# Substitutions in a minibinder against a hemerythrin-like protein

The target is the hemerythrin-like domain-containing protein from Cupriavidus.

Target sequence: MANEMNNTITDWHNDHLYFAHLLDLLQNQIGAFFEGRHPNYRLIAKIVEYMCDYGDRIHHPREDVAFSLLVKRDPDIQLVVNRLLQEHLVIAETSAQLLDHFKGAEWDVITPRDVLVAQAAVYLAYYRNHLSSEEKLVMPRTGEMLTAEDWAKVGAAVVPESVHPVCGISLQEHFATLRKQIHDEEQLDR

Starting binder sequence: DDFDDFGFDDDDVDELLRLLVPLAVAMRRFRSSDGGDPSSDDRERLRDIAKKIYEFLLRVQRR

Backbone model:
Amino acid sequence: MANEMNNTITDWHNDHLYFAHLLDLLQNQIGAFFEGRHPNYRLIAKIVEYMCDYGDRIHHPREDVAFSLLVKRDPDIQLVVNRLLQEHLVIAETSAQLLDHFKGAEWDVITPRDVLVAQAAVYLAYYRNHLSSEEKLVMPRTGEMLTAEDWAKVGAAVVPESVHPVCGISLQEHFATLRKQIHDEEQLDR
Amino acid sequence: DDFDDFGFDDDDVDELLRLLVPLAVAMRRFRSSDGGDPSSDDRERLRDIAKKIYEFLLRVQRR
């Protein structure tokens, strides 16, 4: 019970470490654009797809439940939690906008590279500050104060065994595939 | 810790917000075009704003 609750916070910390790695890769591609090199737009697209499909649809909804339950146990953190939950909405809207640049029929023709890079830079800045806030201000307290019943509610926040609407495979298989594709693209870019 | 350098102070937030307003205006001009292609001036403005945001990111990271 207690070990399972600590494992969830550890899992989220590990998610944040991977997000931070993806944000570093994204910054390198923004840098490439301004240095006159061509960014790896396939890598950027896969990063955004992972952040949208896993970050916005799996990771954040579980945090939303946990942090809302934390407020009930520690009301003094209400304003911080309100900010973080609102930041999840902003992040989701921003990642959806980025992802739309890759879903157009001819995304090089429809969306200029300057627009893509500007939106990616904003996304990167906003997300880094968001991760710092969660790690420093709420995650330790959440791990200390949530009960086993609270963690059961967190675990139920996302529909288990969901199938990706396009790929027709399990969500876990989809995410493992994306992580592998990102890793492979990273190696080719080197 | 990997996250110690990620946070913004109030001046960082203010600087980012000052960059986002011109960006939003430039983006709106691009998306409201019937032809879909921004002018060369609009593209140059977008690139300039994007570069300022990138330079902001570099400054925050170096602290």

All structures and binding outcomes described here are computer predictions, not experimental measurements.

## The N-terminal loop and helix 2

Round 1 makes two substitutions in the binder, F to Y at position 3 and R to K at position 47. F3, in the N-terminal loop, lies against target residues H13, H16, L17, L131 and E135. R47, in helix 2, rests on the target's F33 and forms a salt bridge with its D114.

Predicted affinity decreases, and the starting design remains the running best. The variant cannot be placed on the target with confidence, so its contacts offer no explanation, and neither substitution can be singled out.

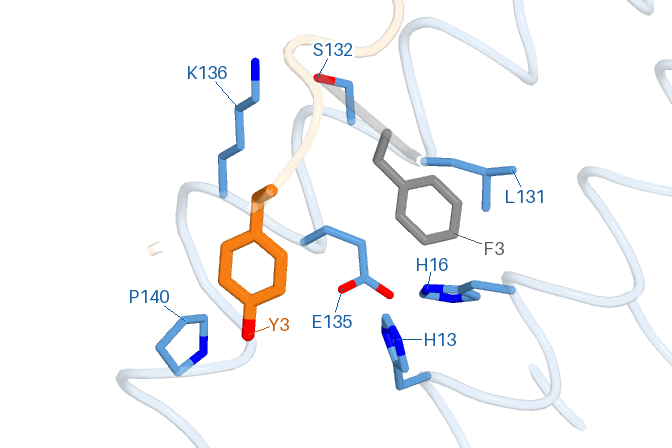
F to Y at position 3, with the variant overlaid on the earlier pose near target H13, H16, L131 and E135; in the close-ups, the old side chain is gray, the new one orange and target residues blue. Here and below, any dashes link polar atoms that lie close in one sampled model; the text follows the consensus of the predictions, so the two can differ.

Round 2 substitutes Y to L at position 54 in helix 2, where the tyrosine covers target I30, G31 and F34.

The variant is a poorer predicted binder and is set aside. Leucine keeps I30 and F34 and reaches A121, but leaves G31, while binder F6 loses target L131. Glycine leaves a shallow hollow on a helix surface, which a flat ring may cover better than leucine does in this design.

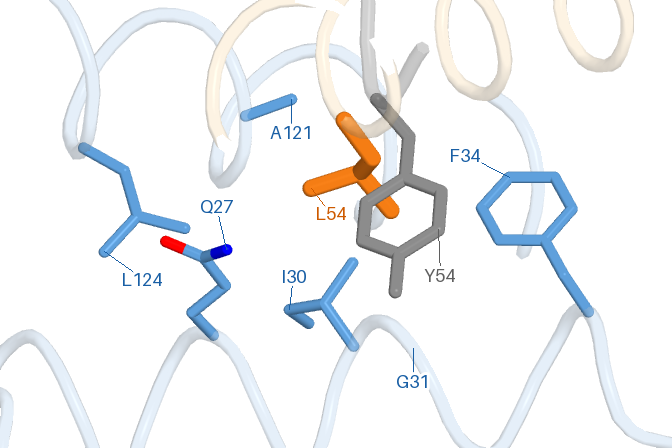
Y to L at position 54, with target Q27, I30, G31, F34, A121 and L124.

Round 3 returns to the arginine that contacts target F33 and pairs with D114, substituting R to S at position 47.

This is computed to be unfavorable, and the arginine stays. Serine still touches D114, but it is too short to reach F33 and has no charge for a salt bridge. Arginine probably contributes both its long nonpolar stem and its charged tip.

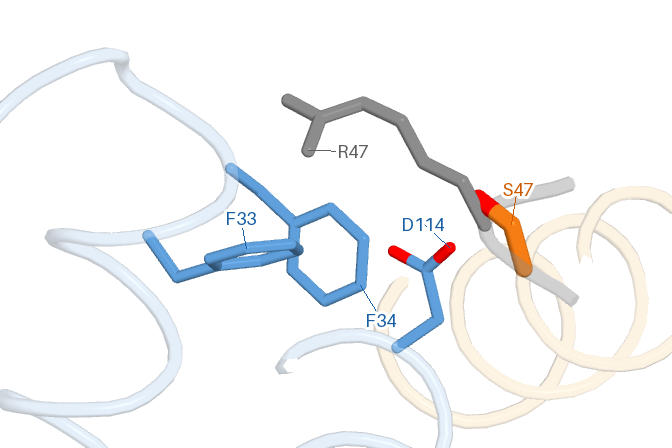
R to S at position 47, with target F33, F34 and D114.

## Helix 1 and the loop aromatics

Round 4 substitutes L to A at position 23 in helix 1, where the leucine sits against target V122.

Predicted affinity increases, and the variant becomes the running best. Alanine only grazes V122, but binder L16 now meets target N129 and binder A50 meets target V117, while binder F3 loses target L17. A smaller side chain may let both helices settle more comfortably on the target, and alanine also favors helical structure.

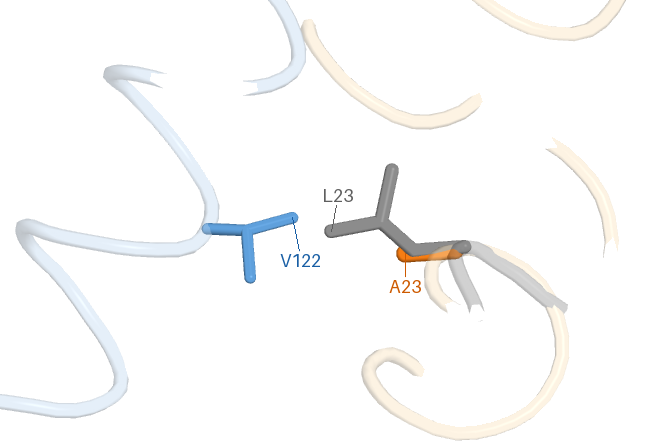
L to A at position 23 beside target V122, with the old binder overlaid on the new pose.

Round 5 tests F to Y at position 3 alone. In this round's model of the running best, F3 makes only a glancing contact with target E135.

Predicted affinity is essentially unchanged, and F3 is retained. Tyrosine just brushes target L17. With neither ring closely engaged, the added hydroxyl seems to have little to gain or disturb.

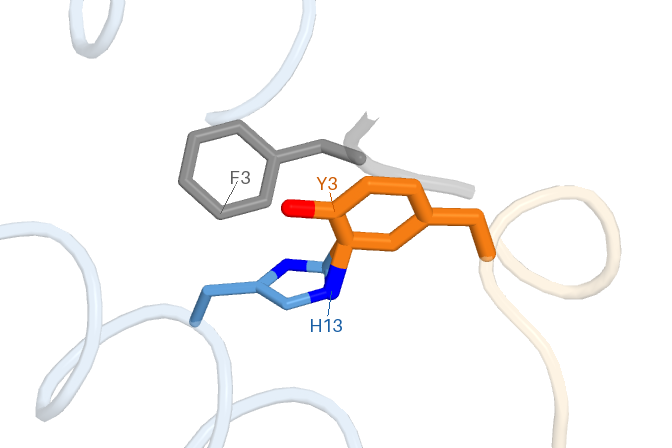
F to Y at position 3 near target H13, with the old binder overlaid on the new pose.

Round 6 substitutes F to H at position 6, a loop residue that lies against target H16, A20, L131, S132 and E135.

The substitution is computed to be neutral and is not carried forward. Histidine gives up that patch and only skims target D24 and R128, while binder L57 picks up target Q27. The contacts do not explain why so much lost packing costs so little, though the loop may be loosely positioned.

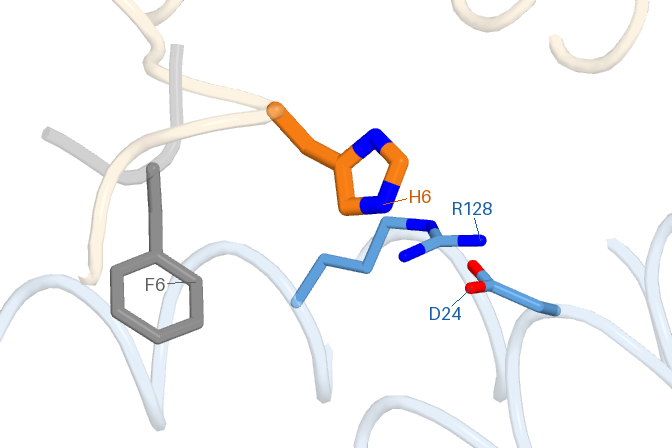
F to H at position 6 near target D24 and R128, with the old binder overlaid on the new pose.

## The binding face of helix 2

Round 7 combines A to V at position 50 with L to I at position 57. A50 fits against target V117 and A118, and L57 against target L124 and A125.

The pair yields a poorer predicted binder and is dropped. V50 trades V117 for F34, I57 adds Q27, and binder I53 loses target V122. Both new side chains branch at the beta carbon, placing bulk near the backbone and suiting a helix less well. Either could disturb the fit, and their effects are not separated.

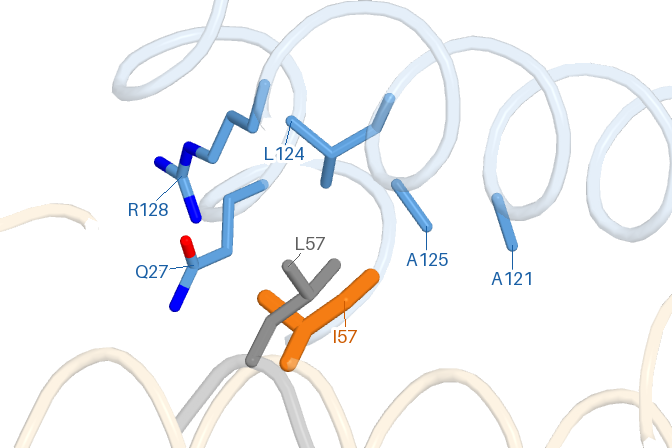
L to I at position 57, with target Q27, A121, L124, A125 and R128.

Round 8 pairs L to V at position 46 with L to Y at position 57. L46 contacts target V115 and A118, while L57 rests on target L124 and A125.

Predicted affinity falls, so the running best stands. The shorter V46 loses V115, and Y57 extends to Q27 and R128. Helix 1 gains some packing, but binder R47 loses its salt bridge to D114, and binder F6 and F8 lose target A20 and N129, respectively. The binder may shift to accommodate the ring, the shortened side chain or both.

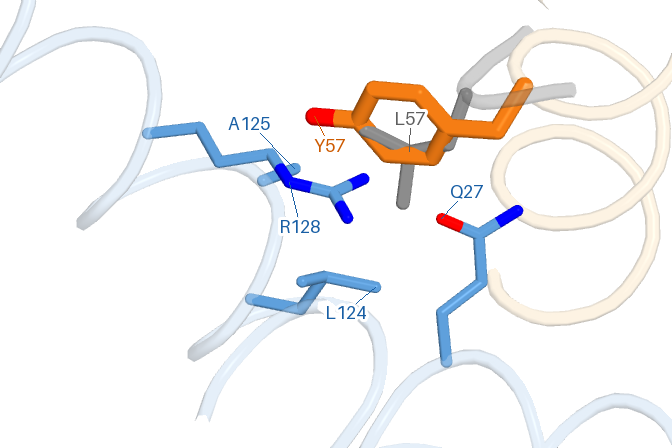
L to Y at position 57, with target Q27, L124, A125 and R128.

Round 9 again substitutes L to Y at position 57, over target L124 and A125, now with Q to R at position 61. Binder Q61 hydrogen-bonds to target Q27.

This combination is computed to be unfavorable and is discarded. R61 exchanges the hydrogen bond for a salt bridge with target D24, but also approaches the positively charged R128, where repulsion may offset the gain. Y57 reaches R128 as well. As in round 8, helix 1 gains packing on V122 and Y126 while binder F8 leaves N129. This recurring shift suggests that tyrosine is too bulky here, although it is never tested alone.

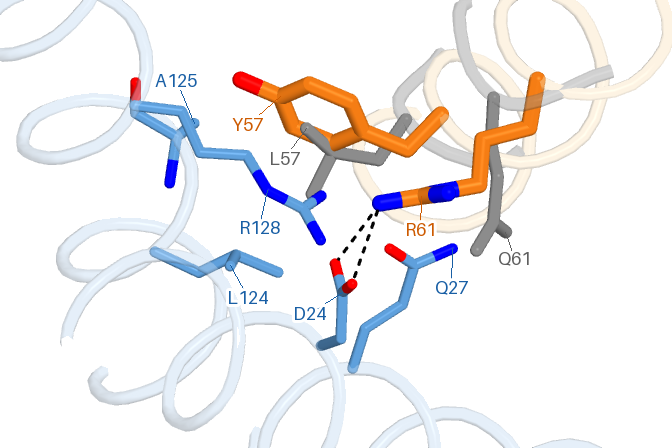
L to Y at position 57 and Q to R at position 61, with target D24, Q27, L124, A125 and R128.

## The outer edges of the interface

Round 10 combines G to D at position 7 with Y to L at position 54. G7, in the loop, has no persistent contact with the target, whereas Y54 now spans target Q27, I30, G31 and F34.

The result is a better predicted binder, and both substitutions enter the running best. D7 forms a salt bridge with target K136, and L54 keeps only Q27 and I30. Since leucine alone lowers predicted affinity in round 2, the new charge pair is the likelier source of the gain, perhaps by anchoring the loop. This remains an inference, because D7 is not tested alone and the binder now also carries A23.

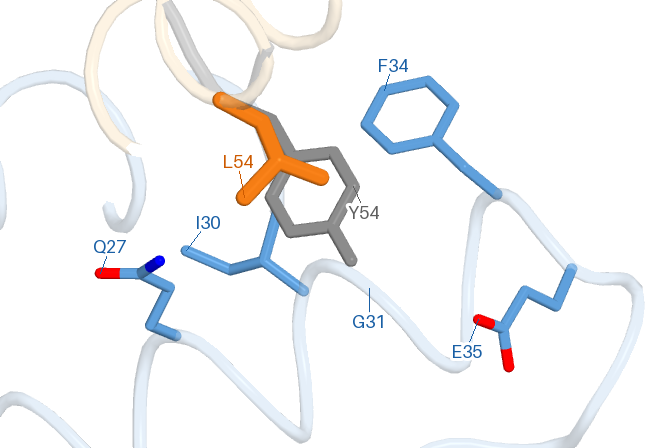
Y to L at position 54, with target Q27, I30, G31, F34 and E35.

Round 11 reverses a charge in helix 2 with R to E at position 43. In the running best, R43 touches target D114 without forming a salt bridge.

Little changes in predicted affinity, and R43 is kept. E43 lies against target P112, with its negative charge near that of D114, while binder R47 gains packing on D114. Position 43 may be exposed enough for water to screen the repulsion, leaving R47 as the more important partner for the aspartate.

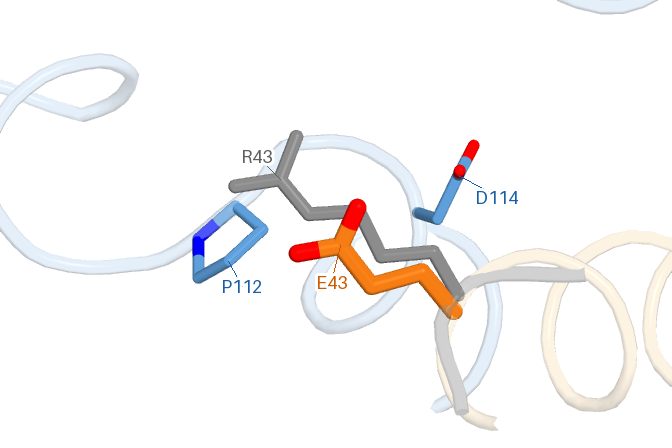
R to E at position 43, with target P112 and D114.

Round 12 revisits F to Y at position 3, where the ring now sits against target H13, H16, L17, A20, L131 and E135.

The variant is neither a better nor a poorer predicted binder, and F3 stays. Tyrosine holds most of the patch but loses H13 and L17. The site appears to accept either ring. Together with round 5, this points to the lysine at position 47, or to the combination, as the cause of the round 1 result.

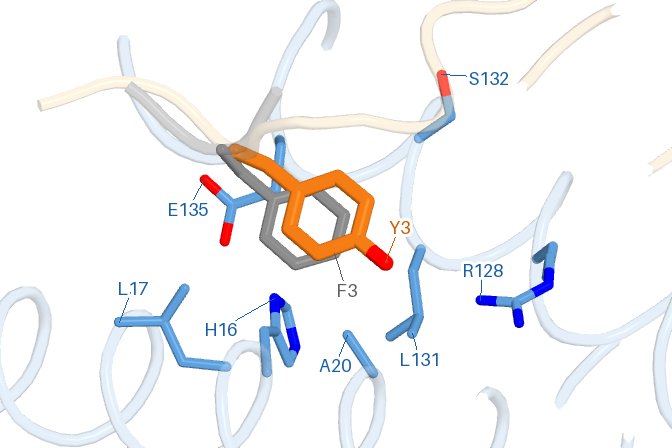
F to Y at position 3, with target H16, L17, A20, R128, L131, S132 and E135.

## The surface around target V122 and Y126

Round 13 combines M to L at position 27 in helix 1 with I to S at position 53 in helix 2. M27 contacts target A118, Q119 and V122, and I53 contacts target A121 and V122.

Predicted affinity decreases sharply, and neither substitution is kept. L27 retains only Q119 and S53 only A121, so both let go of V122. Binder F8 also loses a backbone hydrogen bond to target K136. Leucine lacks methionine's reach and serine is small and polar, so together they probably leave the nonpolar center underpacked. Their separate shares are unknown.

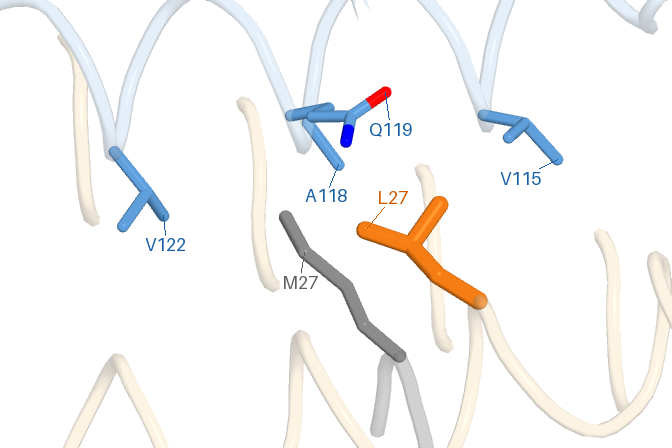
M to L at position 27, with target V115, A118, Q119 and V122.

Round 14 substitutes L to F at position 17 in the binder's helix 1, where the leucine makes no lasting contact with the target.

The substitution is computed to be favorable and joins the running best. F17 packs against target Y126. Farther away, binder F30 gains a backbone hydrogen bond to target H101, and binder L46 meets target D114. The larger ring likely bridges a gap that leucine leaves open, extending the interface with an aromatic contact.

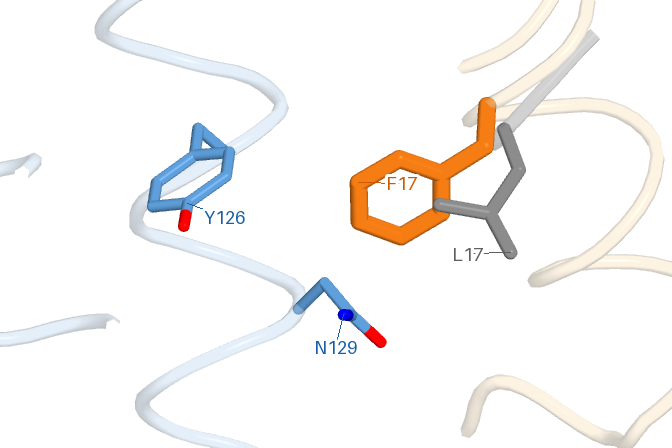
L to F at position 17, with target Y126 and N129.

Round 15 substitutes L to D at position 20, a helix 1 residue lying against target V122 and Y126.

The variant is a much poorer predicted binder, and L20 is retained. Aspartate still touches Y126 but loses V122, and the contacts of binder F17 with Y126 and binder F30 with H101 both disappear. Placing a charge against this nonpolar surface probably sheds water at a high cost and unsettles the neighboring packing.

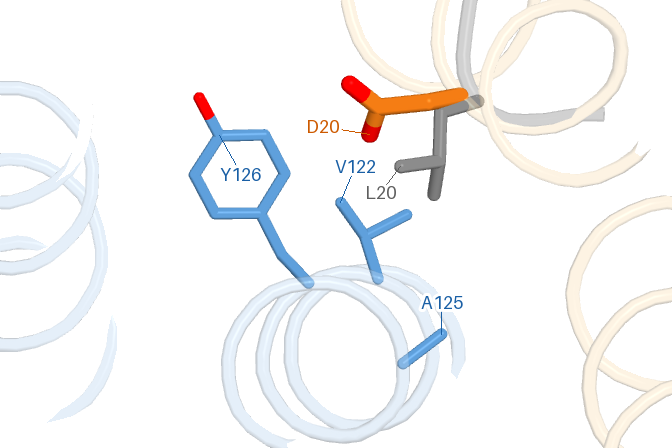
L to D at position 20, with target V122, A125 and Y126.

## The complete interface

The best design overall comes from round 14. It carries G to D at position 7, L to F at position 17, L to A at position 23 and Y to L at position 54. Its modelled interface is confident, and it is a far better predicted binder than the starting design.

Final binder sequence: DDFDDFDFDDDDVDELFRLLVPAAVAMRRFRSSDGGDPSSDDRERLRDIAKKILEFLLRVQRR

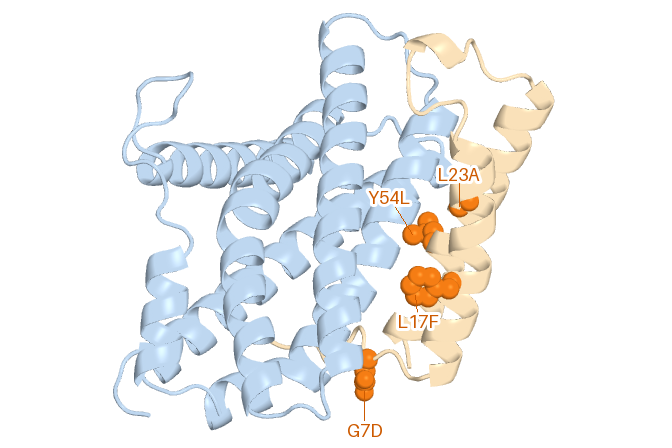
The whole final complex, with the target in pale blue, the binder in pale orange and the side chains that differ from the start as orange spheres.

The predictions favor a well-filled nonpolar center over the target helix running from V115 to Y126. Binder L20, M27 and I53 surround target V122, with a small alanine preferred to leucine at position 23 and an aromatic ring at position 17 reaching target Y126. Along helix 2, they favor keeping L46, A50 and L57, though the evidence comes from paired substitutions. Position 54 offers a hydrophobic side chain to target I30, and leucine there shows no advantage of its own over tyrosine.

At the margins, the predictions favor complementary polar groups: arginine at position 47 for target D114, probably aspartate at position 7 for target K136, and, more tentatively, glutamine at position 61 for target Q27. Positions 3, 6 and 43 tolerate the alternatives tried. The changes to avoid are a charge at position 20, a short side chain at position 47, combined loss of packing on V122 from positions 27 and 53, and probably extra bulk or beta branching at position 57.